# Shaping a minibinder for a NusG family protein

The binder covers a surface where strands and loops bearing aromatic side chains lie beside a helical patch of nonpolar and charged ones. This surface belongs to a transcription termination/antitermination NusG family protein from Enterobacter agglomerans, and the binder is a 65-residue pair of helices joined by a loop.

Target sequence: MERWYITHCQSKNLMRILKQATMLSSECYLPVETRITRRKDCGGTRFSQKPLFPGYLFIRFDLEVIHPGKFTDINGIYYFLTTGEKLCVINDDIVNALKCVHNLRFEPSGNCVQCTNFSAALISSIQRIYTISGPLERQVELLKLLQSDDFLVRH

Starting binder: QEELRRRLEELSELYQRLFQEFVSRFGDQKRFSPREERERQEALRRIYEAHRQAEEVVDQLRALQ

The predicted pose of the binder on its target:
């Protein structure tokens, strides 16, 4: 069964890493936040993106089909996060809600119908992560969400 | 609450330093001797410990609400 896993990876050359990991997996996901700033010199609007969880890359694959070592052989993927002695698994609803909240916040013409498919508590938890300035605190909040009773994935 | 926030900032700085040290020592290397693998695992343990301590601080901050 394919599941979502988290790797800790370098911040440089993310496009190469994504390409190489996607060749081995069914999907890779790098959560980002989009910042909107008003330029002082021209009054225009500028959009920039940075990782929502710096150093984290989400990879969807089947542990019975592909050994995790295939991904850590990629330069810039250092290790998979674990809980205890097992790989940390992300509930599919959390990944899909992350994508949905990003679209809601940063695509003004976007439809929020997909966000109504998730619990208000899940959506609120993700929106709160965007209010956190520290990368470590964001990572902690993500991991607490993954391990909550509502989203715990059995190994 | 202010003391717990200061502690979390200190842990964030520690985490970033430990991760940068890990990358500097092991990031480009793919094969490790038994000694190097032990050193790599110890470096990872320190990163996990900083994360665990940050989780405890976050729990304490939530309990104060």
């Amino acid at each position: 069964m394919e599941r979502w896993y988290i790797t800790h990876c370098q911040s440089k050359n993310l496009m190469r890493i994504l390409k190489q990991a996607t060749m081995l997996s069914s999907e890779c996901y790098l959560p980002v936040e989009t910042r909107i700033t008003r330029r002082k010199d021209c009054g225009g609007t500028r959009f920039s993106q940075k990782p929502l969880f710096p150093g984290y890359l989400f990879i969807r694959f089947d542990l019975e089909v592909i050994h995790p070592g295939k991904f850590t052989d990629i330069n810039g993927i250092y290790y998979f996060l674990t809980t205890g002695e097992k790989l940390c698994v992300i509930n599919d609803d959390i990944v899909n809600a992350l994508k949905c909240v990003h679209n809601l916040r940063f695509e003004p013409s976007g439809n929020c119908v997909q966000c109504t498919n998730f619990s208000a508590a899940l959506i609120s938890s993700i929106q709160r992560i965007y209010t956190i300035s520290g990368p470590l605190e964001r990572q902690v909040e993500l991991l607490k969400l993954l391990q909550s009773d509502d989203f715990l994935v059995r190994h | 609450q202010e003391e717990l926030r200061r502690r979390l900032e200190e842990l964030s700085e520690l985490y970033q330093r430990l991760f940068q040290e890990f990358v500097s020592r092991f990031g480009d290397q793919k094969r490790f001797s038994p000694r190097e693998e032990r050193e790599r695992q110890e470096a990872l343990r320190r990163i996990y410990e900083a994360h665990r301590q940050a989780e405890e601080v976050v729990d304490q901050l939530r309990a104060l609400q």

Every structure and binding effect here is computed, and however plausible, none has been measured. Each trial alters the running best, initially the starting binder, and is compared with it. Substitutions are always in the binder.

## Arg62→Ser

Arg62, late in the second helix, forms a salt bridge with the target's Glu141 but also lies near its positive Arg128 and Lys144. How does a small, neutral serine fare here?

Predicted binding is greatly reduced, and the binder has no reliable placement. The salt bridge and arginine's long reach probably outweigh any repulsion.

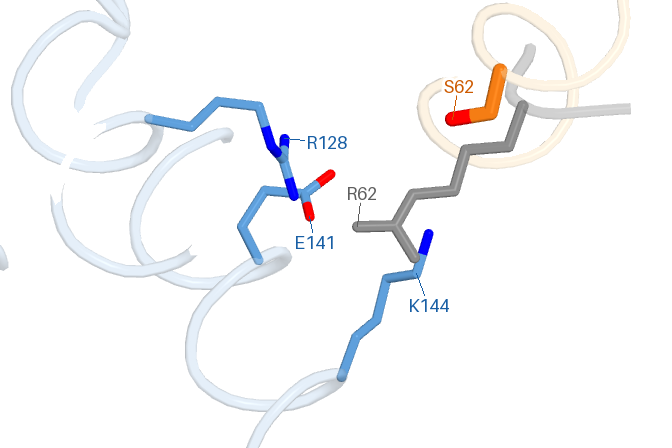
Arg62→Ser near target Arg128, Glu141 and Lys144, with the old side chain gray, the new one orange and target residues blue. Each close-up shows one of several predicted models, with close polar atoms joined by dashes; the text counts only contacts that most of the models share.

## Ser12→Gly and Val23→Gly

In the first helix, Ser12 rests against the target's Leu136 and Val23 against its Tyr78. What happens when both side chains go?

The variant is expected to be a stronger binder and becomes the running best. The glycines only graze those residues. Binder Tyr15 now presses against target His8, and binder Glu55 pairs with target Lys144, which loses close contact with binder Val58 and Arg62. The helices may settle more favorably, though neither substitution can be credited alone.

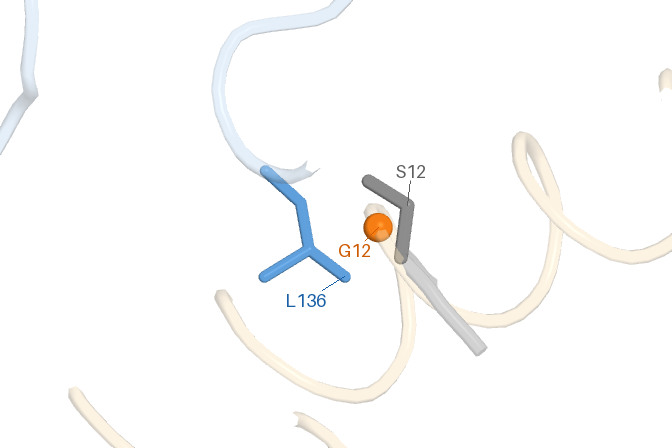
Ser12→Gly beside target Leu136.

## Tyr15→Gln

Tyr15 hydrogen-bonds to the target's His8 and Gln139, and nestles against both and Leu136. Can glutamine do the same job?

It comes out far behind in the prediction. Gln15 merely brushes target Leu136 and Gln139, and the binder's Glu55 loses its salt bridge. The ring seems to fill this site and position its hydroxyl in a way a flexible amide cannot.

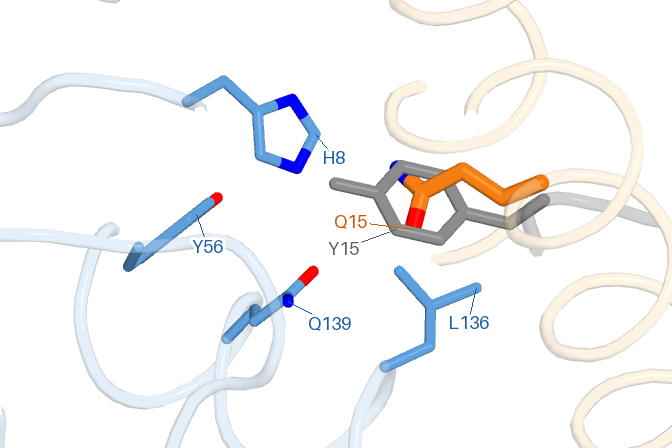
Tyr15→Gln among target His8, Tyr56, Leu136 and Gln139.

## Leu8→Trp and Arg40→His

Leu8 lies against the target's Glu137, while Arg40, in the second helix, hydrogen-bonds to the backbone of target Tyr78. Do rings suit these positions?

The pair is predicted to weaken binding sharply, leaving the complex uncertain. Tryptophan may be too bulky or histidine too short, and the two effects cannot be separated.

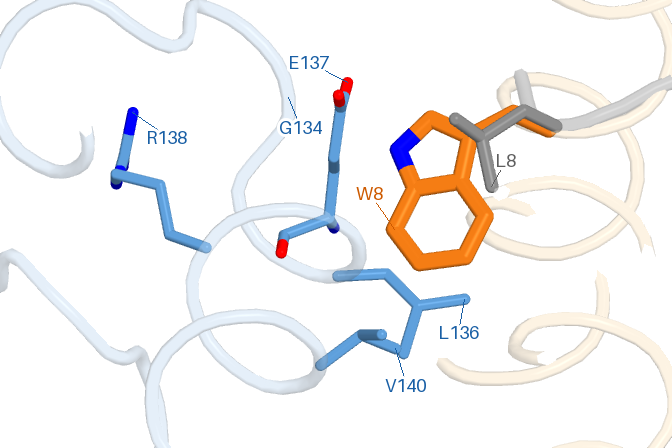
Leu8→Trp, laid onto the earlier design's pose, near target Leu136, Glu137 and Val140.

## Ile47→Phe

Ile47, in the second helix, makes only glancing contact with the target's His8 and Tyr79. What does a larger side chain bring?

This variant is expected to be a much weaker binder. Phe47 only skims target Tyr79, and despite a little new contact elsewhere, binder Tyr15, Phe22 and Lys30 each lose some. The ring probably displaces its neighbors.

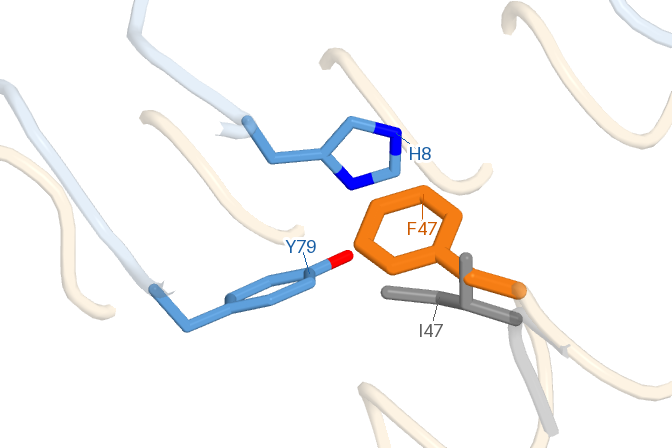
Ile47→Phe near target His8 and Tyr79.

## Leu44→Ile and Leu61→Ile

Both leucines are in the second helix: Leu44 leans on the target's Tyr79, and Leu61 has no lasting target contact. Does moving a side chain's branch point matter?

Predicted binding is improved, and both substitutions join the running best. Ile44 still meets target Tyr79 and Ile61 still has no partner, so the contacts do not explain the gain.

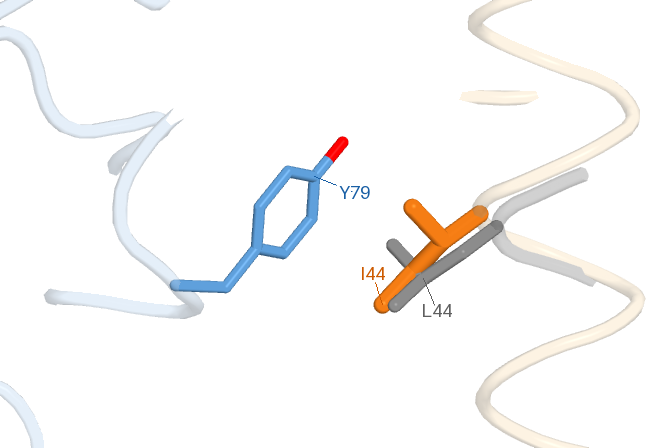
Leu44→Ile beside target Tyr79.

## Asp28→Glu

Asp28, in the loop, just reaches the target's Asn75. What comes of lengthening it by one carbon?

Predicted binding is essentially unchanged, so Asp28 stays. Glutamate keeps the charge and the faint contact, suggesting that exact length matters little here.

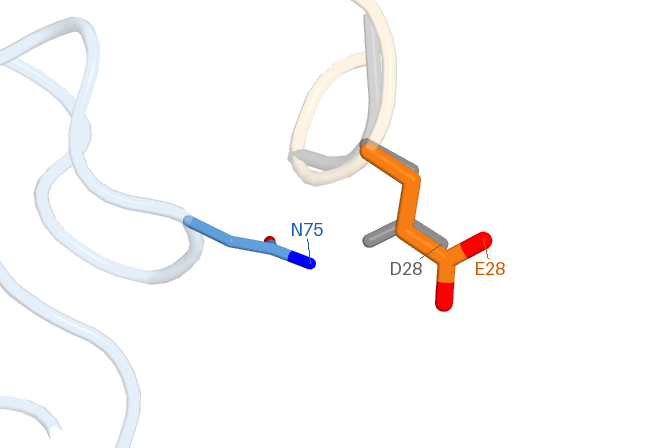
Asp28→Glu near target Asn75.

## Leu11→Val and Ile44→Met

Leu11, in the first helix, grazes the target's Leu136, and Ile44 sits against its Tyr79. How do two other nonpolar shapes compare?

They come out behind in the prediction. Both contacts persist, but hydrogen bonds disappear from binder Tyr15 to target His8 and from binder Tyr48 to target Thr82. Either substitution might shift the helices enough to cause this.

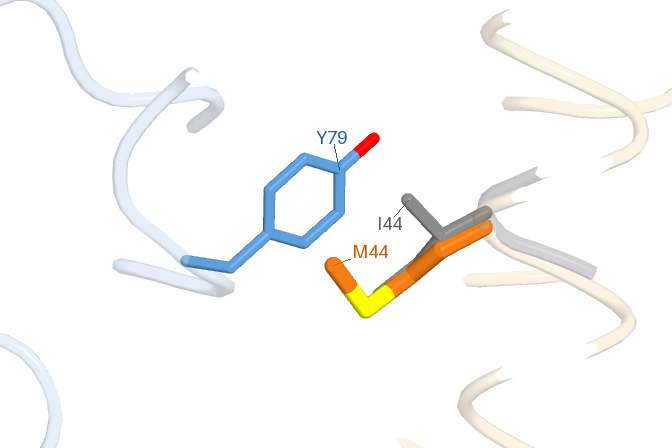
Ile44→Met beside target Tyr79.

## Gly27→Trp

Gly27 lies in the loop, lightly touching the target's Asn75 and Tyr78. What does tryptophan do in its place?

It is predicted to weaken binding severely, and no dependable binding arrangement emerges. The loop may lack room for the ring, or need a backbone conformation that favors glycine.

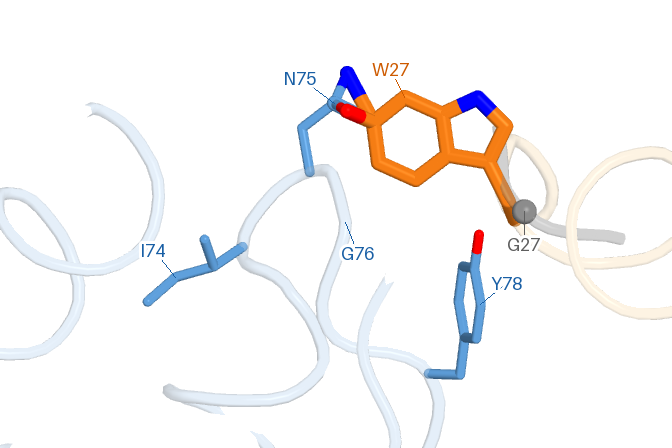
Gly27→Trp near target Ile74, Asn75, Gly76 and Tyr78.

## Gly23→Gln and Arg40→Val

Gly23 brushes the target's Tyr78, whose backbone accepts a hydrogen bond from Arg40. What follows from enlarging one and shrinking the other?

Predicted binding is much reduced, with the binder's position unresolved. Valine's side chain cannot donate that hydrogen bond, and glutamine may crowd the surface. Both variants lacking Arg40 fare poorly, but each carries a second substitution.

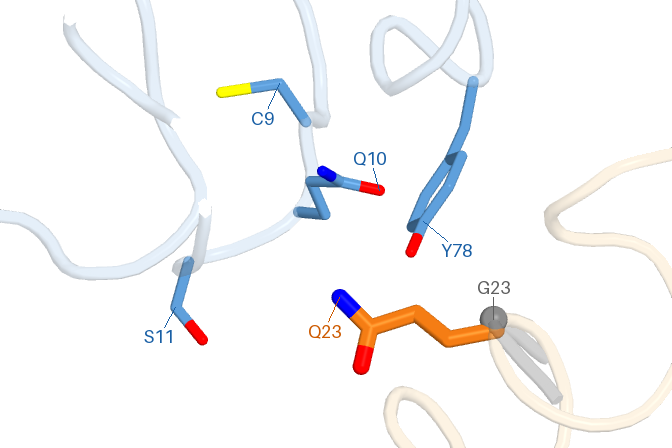
Gly23→Gln, laid onto the earlier design's pose, near target Cys9, Gln10, Ser11 and Tyr78.

## Asp28→Glu and Ile44→Glu

Asp28 lies at the edge of the target's Asn75, and Ile44 covers part of its Tyr79. How does glutamate serve at both positions?

The result is expected to be a far weaker binder. Glu44 still meets target Tyr79, but binder Tyr48 loses a hydrogen bond to target Thr82. Since Asp28→Glu alone makes little difference, the likely cause is the charge at 44, which is costly to shield from water against an aromatic ring.

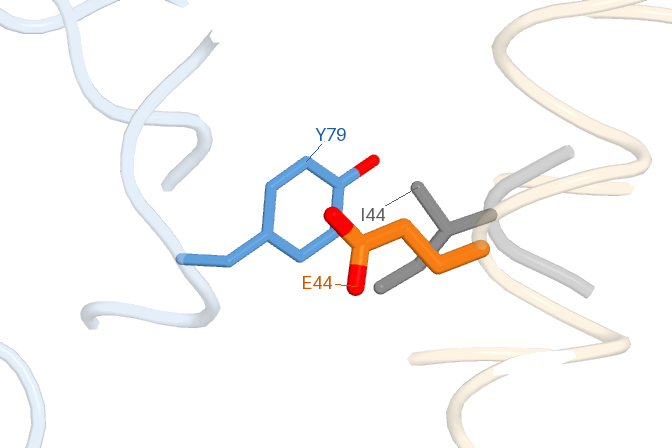
Ile44→Glu beside target Tyr79.

## Tyr48→Ala and Arg62→Tyr

Tyr48, in the second helix, hydrogen-bonds to the target's Thr82, including its backbone, and Arg62 pairs with target Glu141. What is the net effect of replacing both?

The variant falls behind in the prediction. Ala48 has no stable contact, while Tyr62 gives up the salt bridge for hydrogen bonds to target Arg128 and Glu137. Binder Lys30 also gains one to target Asn75. The new bonds apparently do not repay the losses.

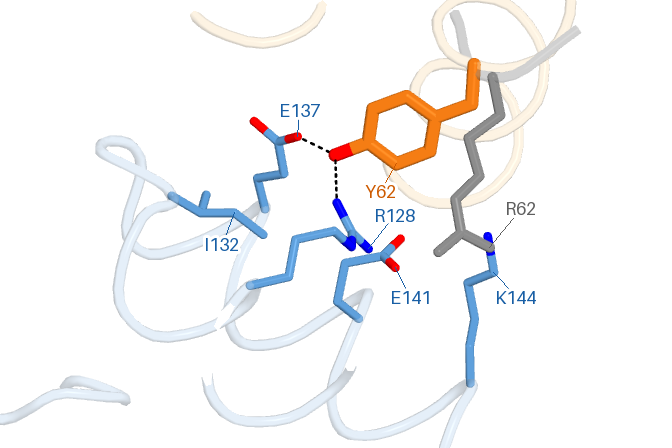
Arg62→Tyr among target Arg128, Ile132, Glu137, Glu141 and Lys144.

## Tyr48→Ile and Ala54→Glu

Tyr48 bonds to the target's Thr82, and Ala54, farther along the helix, tucks against target Leu136. How do isoleucine and glutamate fit?

Predicted binding is strongly reduced, and the docking becomes unreliable. Isoleucine cannot make tyrosine's hydrogen bonds. The variant with Ala48 also lacks them yet suffers less, so a larger, charged residue against target Leu136 may add to the damage.

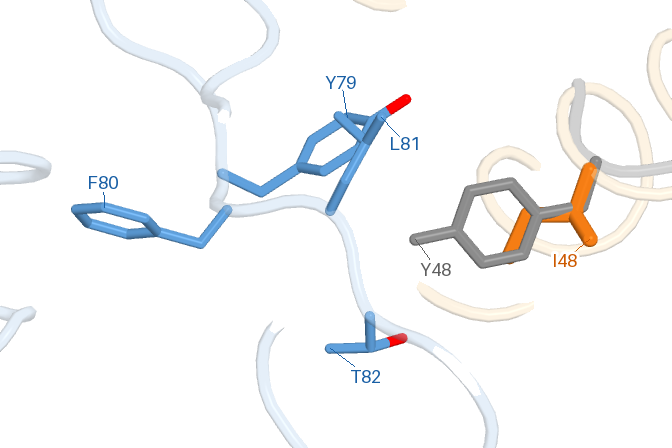
Tyr48→Ile, laid onto the earlier design's pose, near target Tyr79, Phe80, Leu81 and Thr82.

## Tyr15→Leu and Lys30→Ala

Tyr15 engages the target's His8, Leu136 and Gln139. Lys30, in the loop, lies along target Asp73 and hydrogen-bonds to the backbone of target Thr72 and Ile74. Can nonpolar side chains stand in?

They are predicted to weaken binding greatly, and the model finds no convincing complex. Neither side chain can hydrogen-bond, so two separate anchors are probably loosened at once.

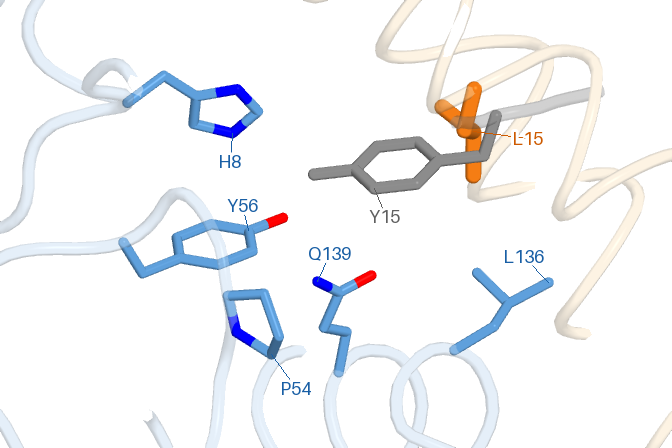
Tyr15→Leu among target His8, Pro54, Tyr56, Leu136 and Gln139.

## Gly27→Ile and Ile44→Leu

Gly27 skirts the target's Asn75 and Tyr78, and Ile44 adjoins its Tyr79. What happens with isoleucine in the loop and the original leucine at 44?

This pair comes out far behind in the prediction, without a trustworthy placement. Earlier designs dock with Leu44, so suspicion falls on position 27, where isoleucine may disturb the loop as tryptophan seems to.

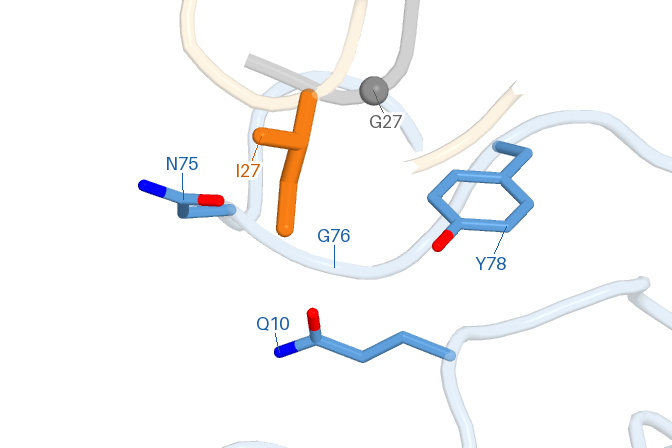
Gly27→Ile near target Gln10, Asn75, Gly76 and Tyr78.

## Leu11→Met and Phe19→Trp

Leu11 lightly touches the target's Leu136, while Phe19, also in the first helix, fits against target His8, Cys9, Gly55 and Tyr78. How do a longer chain and a wider ring fare?

The variant is expected to be a weaker binder. Met11 remains peripheral, Trp19 trades target Gly55 for Tyr79, and binder Tyr15 loses its hydrogen bond to target His8. The wider ring may nudge Tyr15, although that bond also vanishes in the other variant lacking Leu11.

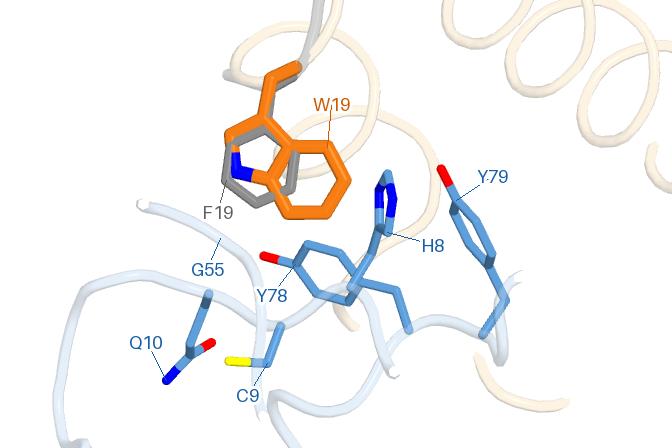
Phe19→Trp among target His8, Cys9, Gln10, Gly55, Tyr78 and Tyr79.

## His51→Phe

His51, in the second helix, hydrogen-bonds to the target's Tyr56 and Gln139 and lies against its Leu136, Gln139, Val140 and Leu143. How does a nonpolar ring compare?

It is predicted to strengthen binding and enters the running best. Phe51 keeps those neighbors without the hydrogen bonds, though binder Tyr15 and Glu55 ease away from target Gln139 and Lys144, respectively. In this largely nonpolar pocket, burying phenylalanine is probably worth more than histidine's bonds.

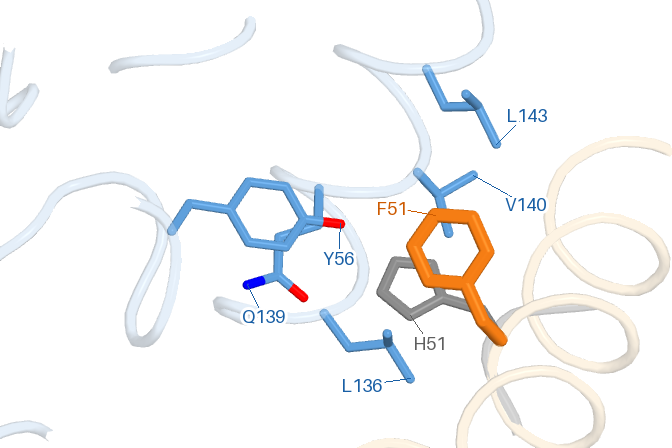
His51→Phe among target Tyr56, Leu136, Gln139, Val140 and Leu143.

## What this target wants from a binder

The best design overall carries Ser12→Gly, Val23→Gly, Leu44→Ile, His51→Phe and Leu61→Ile. Its interface is confidently modelled, and it is expected to be a far stronger binder than the start.

Final binder: QEELRRRLEELGELYQRLFQEFGSRFGDQKRFSPREERERQEAIRRIYEAFRQAEEVVDQIRALQ

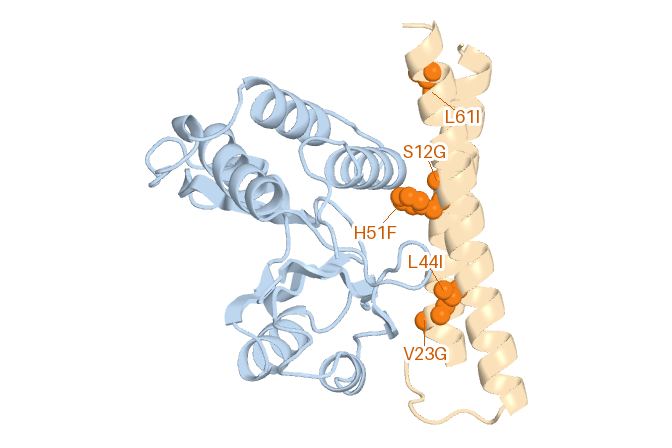
The final complex, with the target pale blue, the binder pale orange and side chains that differ from the start as orange spheres.

The predictions favor an aromatic center: binder Phe51 in the pocket of target Leu136, Val140 and Leu143, binder Tyr15 bonded to target His8, and binder Phe19 and Phe22 against target Tyr78. Nonpolar binder residues flank it, with Ile44 on target Tyr79, Ala54 on target Leu136 and Val58 on target Val140.

Around this center they favor long polar side chains. Binder Lys30, Arg40 and Tyr48 reach the target's backbone, though each is tested only alongside another substitution. Binder Arg5, Asp59 and Arg62 pair with target Glu137, Lys144 and Glu141, respectively, and only Arg62 is tested.

The predictions also favor glycine at binder position 27 and, as a pair, at 12 and 23. They argue against bulk at 27 or 47, a negative charge at 44, a short side chain at 62 and the loss of tyrosine at 15. Paired substitutions add weaker warnings against tryptophan at 8 or 19 and glutamate at 54.